Minibinder variants against a histone acetyltransferase

The site on this bilaterian histone acetyltransferase posed a mixed chemical problem: its helices exposed nonpolar side chains among many arginines and lysines. A partner had to cover greasy surface while accommodating positive charges, which are costly to remove from water.

Target sequence: MQNDVNQDAGEQRRQSIQRAIQSLMHACQCKDANCRLHSCQKMKRVVAHTKSCRRKTNGGCPICKQLIALCCYHAKHCNENKCLVPFCQQLKQKLRQRRLQQRLRQAQMLRRRMALMAGNQYEARSNLAKGG

Starting binder, a 93-residue helical miniprotein: NRRIRRTIRRLRKLLRMVKRDDPNAFKQSKKLAEERKNNDIIFFLMAFGHYEYEEKGETLGEEEFRKYRKQFKKDLIEMIEYWIREDKIELAQ

Structure prediction before any mutation:
Amino acid sequence: MQNDVNQDAGEQRRQSIQRAIQSLMHACQCKDANCRLHSCQKMKRVVAHTKSCRRKTNGGCPICKQLIALCCYHAKHCNENKCLVPFCQQLKQKLRQRRLQQRLRQAQMLRRRMALMAGNQYEARSNLAKGG
Amino acid sequence: NRRIRRTIRRLRKLLRMVKRDDPNAFKQSKKLAEERKNNDIIFFLMAFGHYEYEEKGETLGEEEFRKYRKQFKKDLIEMIEYWIREDKIELAQ
């Protein structure tokens, strides 16, 4: 089978995302402004930028957009009550709201389908009378 | 400092390619980001943006994707400019 290459690419992407999340979690815990880890200092500056940026919610800041997207990916799988990842608690609440709205929409769509199927059963019954 | 200067040169070249609508600009941007994503958060964020771009290309209709691509180009330019500024600050220290 020739599908093994695609599995490796997806796994490498997932591992890279997890590594970035671990780096983010470290930078959020780390109290050392002069941390010797180069990735920590850059991540701290990016996080600090998102806290002061006035364009992050208007979709006008791509740095904030991508960091928030990373945080959202984390929040979908995070069960930590006191998570230090920026926006994690907010994003979990929004994800719960979206899931509830989707369930309500799916329930409404099911009701409409059942009404249409009831009409189709009436139409099928009419076709039987025609045949007979 | 030599590594930082090389990074700034590569980013400036990439910035010119994106601004000119070079047909290879997004491919080169993704390639550079993936080379460096494990060592540099901004390159990771660039790579993460390219993953989203690819997903949108598969899920959006043609008109919606055209609008998305236009915005993606503007965002990419701003990200590259932001990182050049950060590297210049780091070089000056």
């Amino acid at each position: 089978m020739q599908n093994d290459v695609n599995q490796d690419a997806g796994e490498q992407r997932r591992q890279s995302i997890q590594r970035a999340i671990q780096s983010l979690m470290h930078a959020c815990q780390c109290k050392d402004a002069n941390c010797r880890l180069h990735s920590c200092q850059k991540m701290k500056r990016v996080v600090a930028h998102t806290k002061s940026c006035r364009r992050k919610t208007n979709g006008g800041c791509p740095i904030c957009k991508q960091l928030i997207a990373l945080c959202c990916y984390h929040a979908k799988h995070c069960n930590e009550n006191k998570c230090l990842v920026p926006f994690c608690q907010q994003l979990k609440q929004k994800l719960r709201q979206r899931r509830l709205q989707q369930r309500l929409r799916q329930a409404q769509m099911l009701r409409r389908r059942m009404a249409l199927m009831a009409g189709n059963q009436y139409e099928a019954r009419s076709n039987l009378a025609k045949g007979g | 400092n030599r590594r930082i200067r090389r990074t700034i040169r590569r980013l400036r070249k990439l910035l010119r390619m994106v601004k000119r609508d070079d047909p290879n600009a997004f491919k080169q941007s993704k390639k550079l980001a993936e080379e460096r994503k494990n060592n540099d958060i901004i390159f990771f964020l660039m790579a993460f943006g390219h993953y989203e771009y690819e997903e949108k290309g598969e899920t959006l209709g043609e008109e919606e994707f055209r609008k998305y691509r236009k915005q993606f180009k503007k965002d990419l330019i701003e990200m590259i400019e932001y990182w050049i500024r950060e590297d210049k600050i780091e070089l000056a220290q």

All structures and binding outcomes here were computational estimates, and none was measured. Each round mutated the current lead, initially the starting binder, and was compared with it.

1. Glu86Trp and Glu90Ile changed binder helix 4, where Glu86 formed a salt bridge with target Arg45 and Glu90 grazed target His38, Lys42 and Arg45. Adding the pair was predicted to weaken binding, and the starting binder stayed. Trp86 lay against Arg45, Ile90 found no steady partner, and binder Phe44 lost touch with target Ser16 and Ile17. Removing acids beside a basic patch may have been the cost, though neither mutation was tested alone.

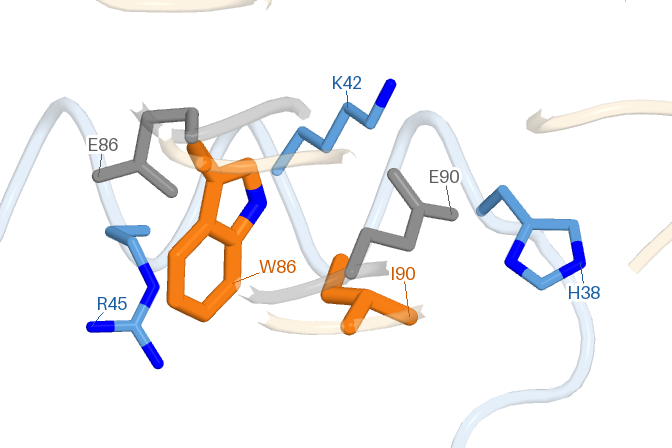
Glu86Trp and Glu90Ile near target His38, Lys42 and Arg45, with old side chains gray, new ones orange and target residues blue. The close-ups each come from a single predicted structure, whose polar contacts are dashed; some don't hold up in repeat predictions, and the text doesn't count them.

2. Gly49Ala added a methyl group in binder helix 3, where glycine had only brushed target Gln66. There was reason to expect stronger binding, and the variant became the current lead. Ala49 rested against Gln66. The methyl probably filled a small gap, and alanine's greater preference for helices may also have steadied this segment.

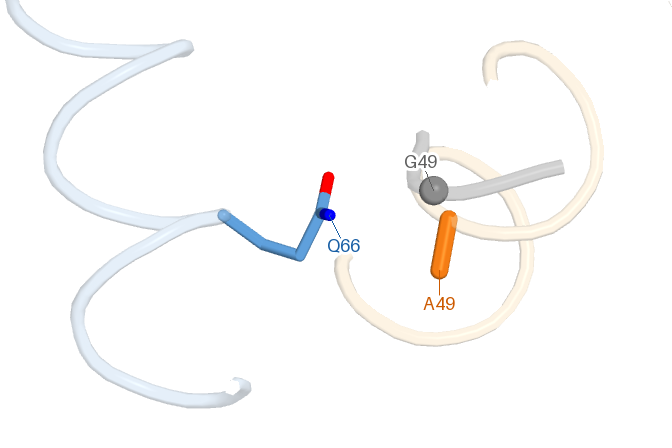
Gly49Ala beside target Gln66.

3. Asp40Gln altered a binder loop residue salt-bridged to target Lys42, while Tyr82Asp replaced a helix 4 ring lying against target Val46 and Ile63. The variant was modelled as a far worse binder than the current lead and was dropped. It could not be placed reliably on the target, so its contacts were unknown. Losing an ion pair and putting a charge beside nonpolar surface were both plausible causes.

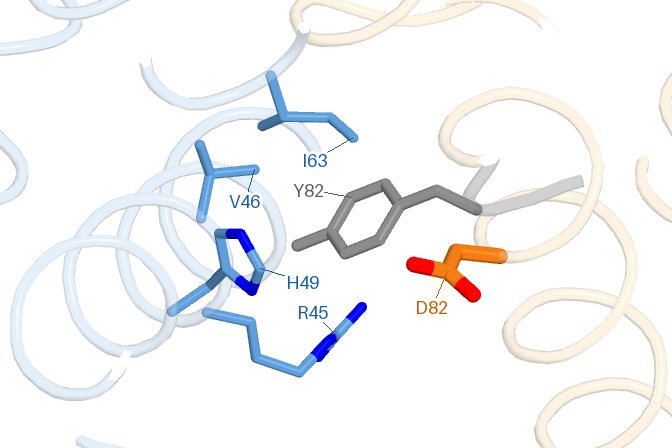
Tyr82Asp, with the variant laid onto the earlier pose, near target Arg45, Val46, His49 and Ile63.

4. Asp75Ile put a branched hydrocarbon in binder helix 4, where aspartate had sat against target Pro62. Under this mutation, the interface was predicted to become much weaker, so Asp75 was kept. The binder shifted, and Ile75 met target Ala107, Gln108 and Arg111 instead. Isoleucine may have suited the original, basic surroundings poorly, although the changed pose made a local explanation uncertain.

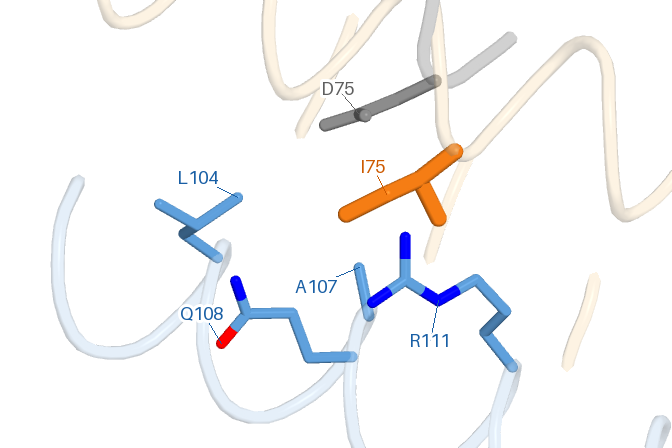
Asp75Ile, with the old binder laid onto the new pose, near target Leu104, Ala107, Gln108 and Arg111.

5. Glu90Asp shortened a helix 4 acid that, in the current lead, hydrogen-bonded to target His38 and paired with target Lys42. Adding it was expected to make little difference to binding, and it was not kept. Asp90 formed salt bridges with target Lys42 and Arg45, apparently exchanging one set of polar contacts for a comparable one.

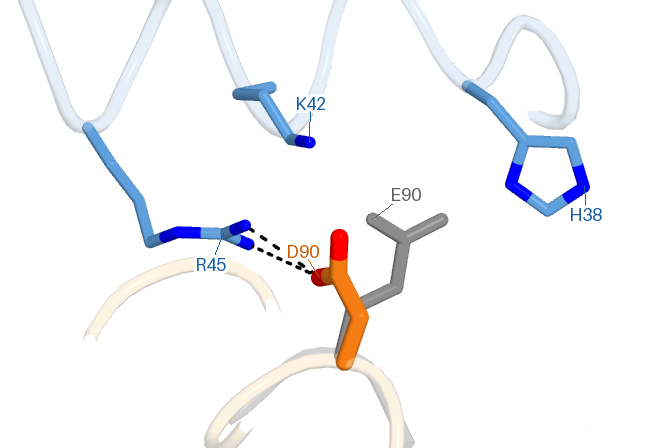
Glu90Asp with target His38, Lys42 and Arg45.

6. Leu45Asp introduced a charge in binder helix 3, where leucine touched target Gln66. There was reason to expect neither stronger nor weaker binding, and Leu45 stayed. Aspartate still touched Gln66. Binder Phe48 moved from target Ala69 and Leu70 toward Arg13, while binder Trp83 and Gln93 reached target Val46 and Arg45, respectively. The gains and losses may have cancelled.

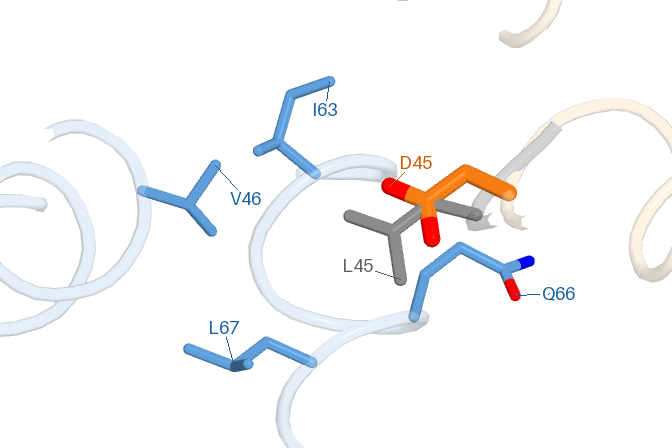
Leu45Asp among target Val46, Ile63, Gln66 and Leu67.

7. Ile42Leu changed a helix 3 residue in contact with target Lys42, and Glu90Met removed the helix 4 acid that engaged target His38 and Lys42. The variant was modelled as about as good a binder as the current lead, which was retained. Leu42 touched target Val46 as well as Lys42, and binder Ile89 reached target Arg45, but Met90 only skimmed the surface. Either the added packing compensated, or the polar contacts of Glu90 were worth little.

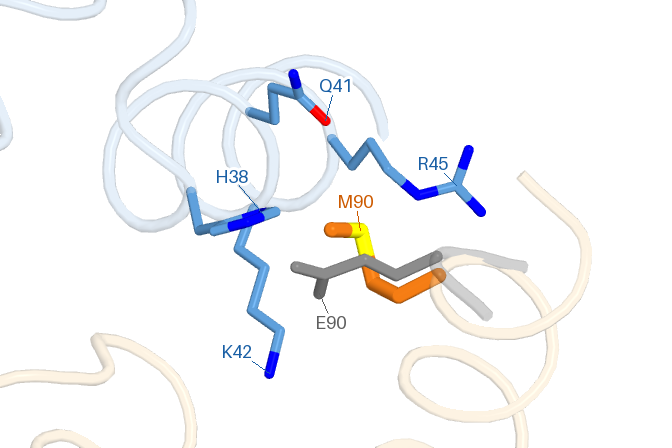
Glu90Met near target His38, Gln41, Lys42 and Arg45.

8. Asp87Asn replaced a helix 4 acid, salt-bridged to target Lys42, with a neutral amide of similar size. Under this mutation, the predicted interface became weaker, and Asp87 was kept. Asn87 hardly reached Lys42, and binder Asn38 no longer leaned on target Arg19. Since shape changed so little, the lost charge was the likely cause in this design.

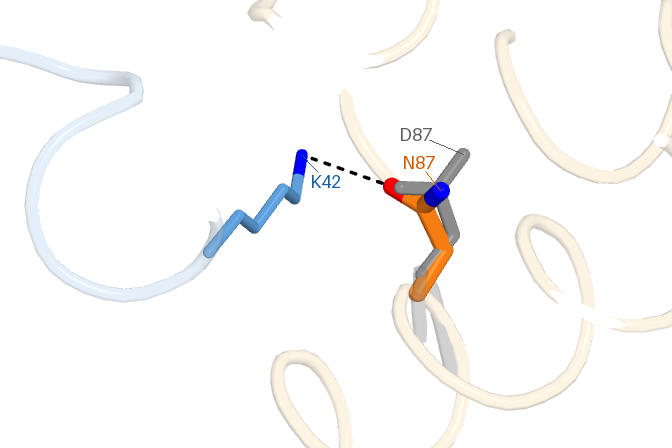
Asp87Asn beside target Lys42.

9. Asp40Pro removed the loop acid paired with target Lys42, and Leu45Tyr enlarged the helix 3 residue next to target Gln66. Adding both was expected to weaken binding, so neither was carried forward. Pro40 had no lasting contact. Tyr45 touched target Gln66 and Leu70, while binder Phe48 lost Leu70 and binder Lys37 and Asn38 lost packing against target Ser16 and Arg19. The missing salt bridge and a stiffer loop could explain the result, but so might crowding by tyrosine.

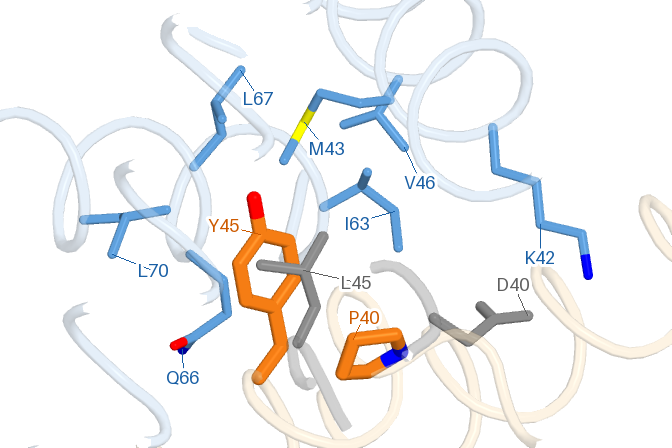
Asp40Pro and Leu45Tyr with target residues including Lys42, Met43, Gln66 and Leu70.

10. Phe48Glu replaced a helix 3 ring that covered target Ile17, Ala69 and Leu70, and Trp83Gln replaced a helix 4 ring with no steady target contact. There was reason to expect stronger binding, and both joined Gly49Ala in the current lead. Glu48 formed a salt bridge with target Arg13, and Gln83 hydrogen-bonded to target Lys42. Binder Ile42 reached target Ile63, although binder Asp87 and Glu90 lost their bridges to Lys42. The new polar partners for basic residues plausibly outweighed the lost contacts, but neither mutation could be credited alone.

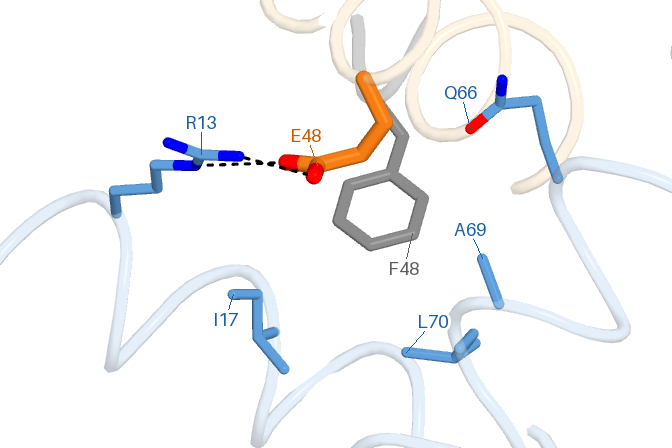
Phe48Glu with target Arg13, Ile17, Gln66, Ala69 and Leu70.

11. Ile89Val trimmed a helix 4 residue resting on target Arg45, and Gln93Met changed the binder's terminal residue, which grazed target His38, Gln41 and Arg45. The variant was predicted to bind about as well as the current lead and was set aside. Val89 only brushed Arg45, and Met93 remained at the margin, suggesting that this end of the binder contributed little.

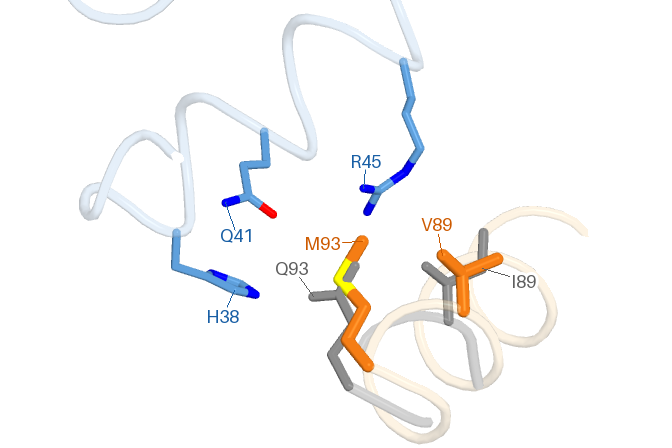
Ile89Val and Gln93Met near target His38, Gln41 and Arg45.

12. Glu90Lys reversed the charge of a helix 4 residue that by then only skimmed target His38. Under this mutation, the computed interface became neither stronger nor weaker, and Glu90 stayed. Lys90 lay against His38. Tolerance of a positive charge so near a basic patch suggested a peripheral position, open to water.

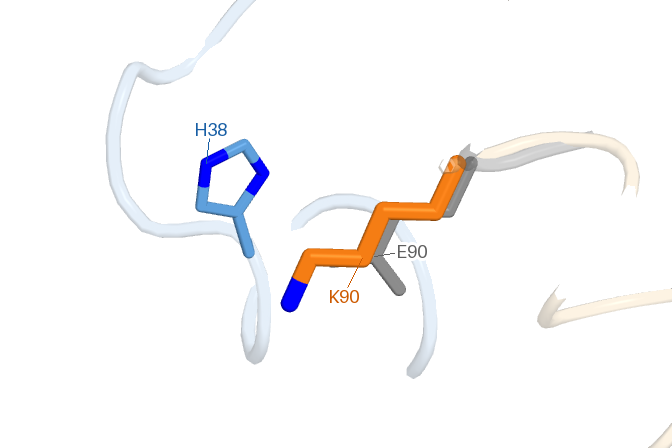
Glu90Lys beside target His38.

13. Lys88Glu reversed a helix 4 charge that had no steady partner on the target. Adding it was predicted to leave binding about the same, and it was not adopted. Glu88 also made no lasting contact, although binder Asp87 regained its bridge to target Lys42. Extra negative charge away from the interface seemed to offer little.

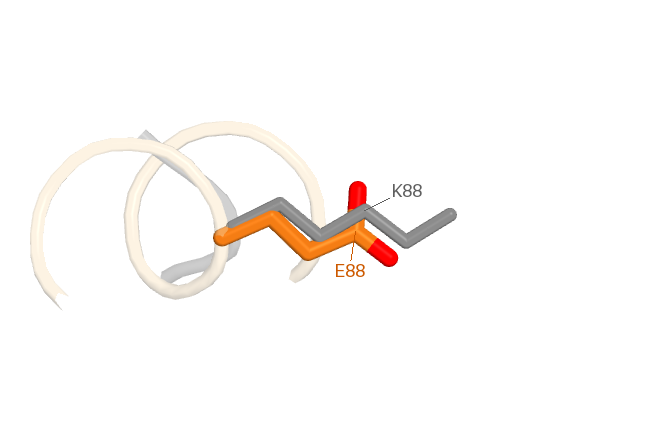
Lys88Glu, with no target residue close enough to be drawn.

14. Ser29Ala changed a helix 2 residue without steady target contact, and Glu48Gln neutralized the helix 3 acid paired with target Arg13. There was reason to expect essentially unchanged binding, so the current lead stood. Ala29 remained out of contact, and Gln48 hydrogen-bonded to Arg13. At target Lys42, binder Gln83 lost its hydrogen bond while Asp87 recovered its salt bridge. A neutral polar partner for Arg13 appeared sufficient, though other contacts may have compensated.

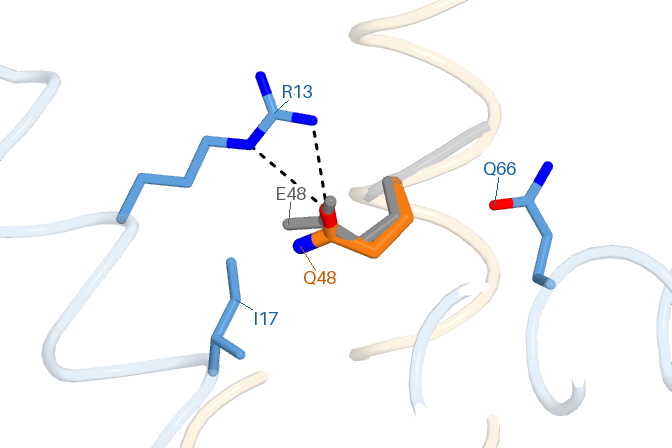
Glu48Gln with target Arg13, Ile17 and Gln66.

15. Asn38Lys altered a binder loop residue that hydrogen-bonded to target Ser16 and leaned on target Arg19. The variant was modelled as roughly equal to the current lead in binding and was not kept. Lys38 still touched Arg19, bringing like charges close, and the bond to Ser16 disappeared. These contacts did not explain the neutral outcome, unless the returning bridge from binder Asp87 to target Lys42 offset them.

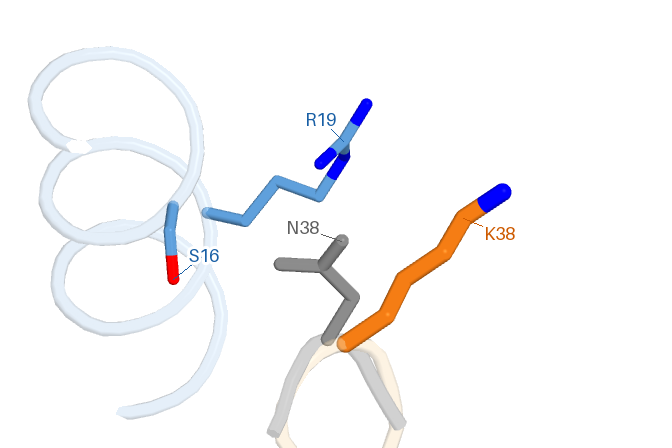
Asn38Lys near target Ser16 and Arg19.

16. Arg9Lys changed a helix 1 residue with no steady target contact, and Ile89Glu put an acid where helix 4 rested on target Arg45. Under these mutations, the interface was predicted to be about as strong as before, and neither was retained. Lys9 found no partner and Glu89 merely grazed Arg45. Binder Asp87 regained target Lys42, while binder Ile42 lost target Ile63, possibly an even trade.

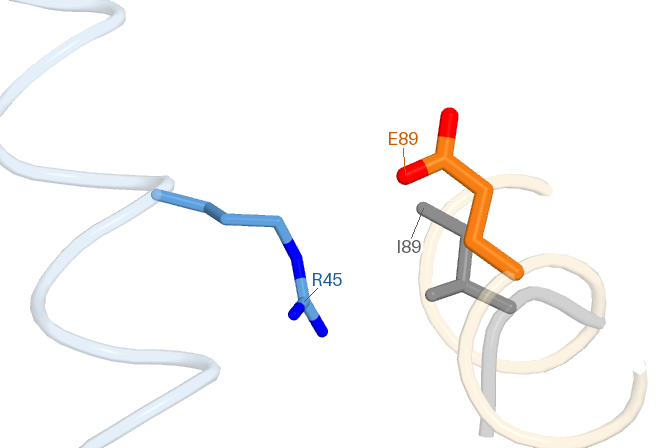
Ile89Glu, from the double mutant, beside target Arg45.

17. Ile89Glu was then made alone, again replacing the isoleucine against target Arg45. Adding it was expected to make no real difference to binding, and Ile89 stayed. Glu89 held no steady contact, and the same trade involving binder Asp87 and Ile42 recurred. Being near an arginine was apparently not enough for a salt bridge, perhaps because binder Glu86 already served Arg45.

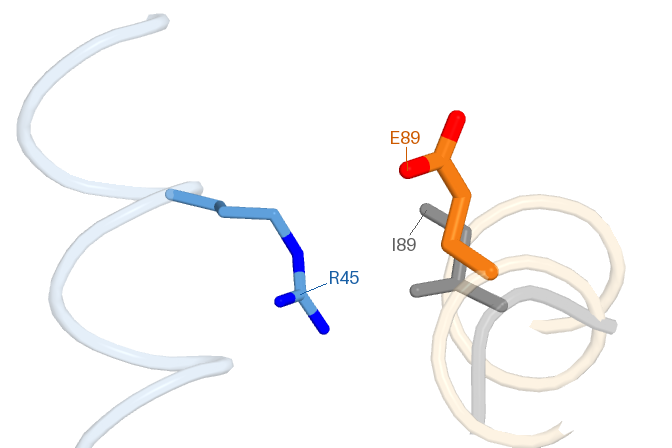
Ile89Glu, as a single mutation, beside target Arg45.

18. Asn38Asp placed an acid at the loop position that hydrogen-bonded to target Ser16 and touched target Arg19. There was reason to expect binding of about the same strength, and the current lead was unchanged. Asp38 kept the hydrogen bond and formed a salt bridge with Arg19. Since lysine was also tolerated, charge here probably mattered little, perhaps because water screened it.

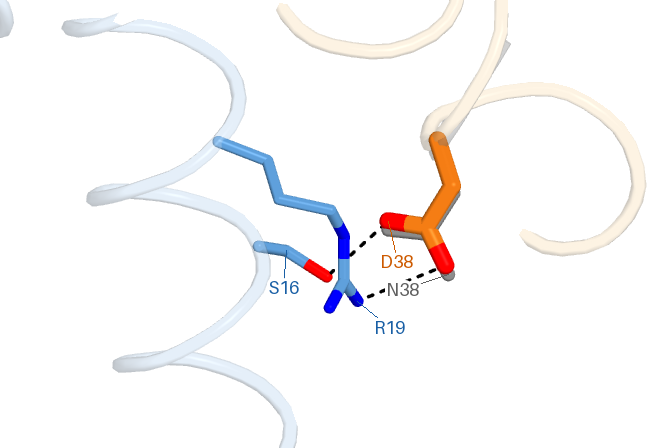
Asn38Asp near target Ser16 and Arg19.

The best design overall came from round 10 and carried Phe48Glu, Gly49Ala and Trp83Gln. It was predicted to bind far better than the starting binder, with a confidently modelled interface.

Final sequence: NRRIRRTIRRLRKLLRMVKRDDPNAFKQSKKLAEERKNNDIIFFLMAEAHYEYEEKGETLGEEEFRKYRKQFKKDLIEMIEYQIREDKIELAQ

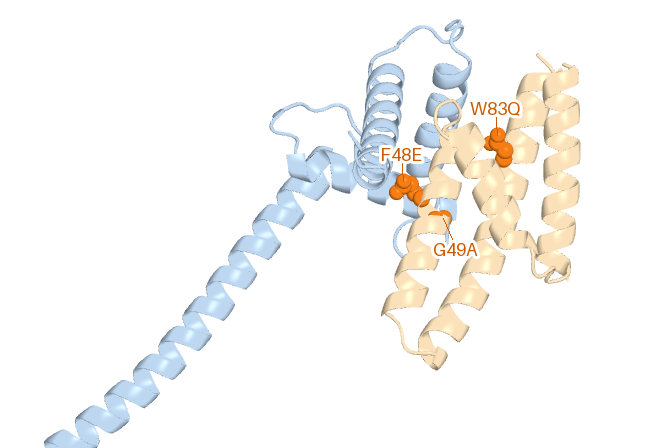
The whole final complex, with the target pale blue, the binder pale orange and the side chains of Phe48Glu, Gly49Ala and Trp83Gln as orange spheres.

The predictions favored a nonpolar center bordered by acidic or polar partners for the target's basic residues. In the final model, binder Ile41, Ile42, Phe44, Met79 and Tyr82 covered a surface including target Ile17, Ala20, Met43, Val46, Pro62, Ile63 and Leu70, though few of these binder positions were varied. Alanine was preferred to glycine at binder position 49, against target Gln66. Polar side chains at 48 and 83 were jointly preferred to aromatic ones, with either glutamate or glutamine at 48 serving target Arg13.

Around that center, binder Asp40, Glu52, Glu78 and Glu86 paired with target Lys42, Lys65, Arg55 and Arg45, respectively, and Asp75 sat against target Pro62. The predictions disfavored isoleucine at binder position 75 and the double mutations that removed Asp40, Tyr82 or Glu86. They also disfavored neutralizing Asp87, at least while it bridged to Lys42. Changing the charge at binder positions 38, 45, 88, 89 or 90 generally made little predicted difference, so the models favored keeping well-placed acids over simply adding more.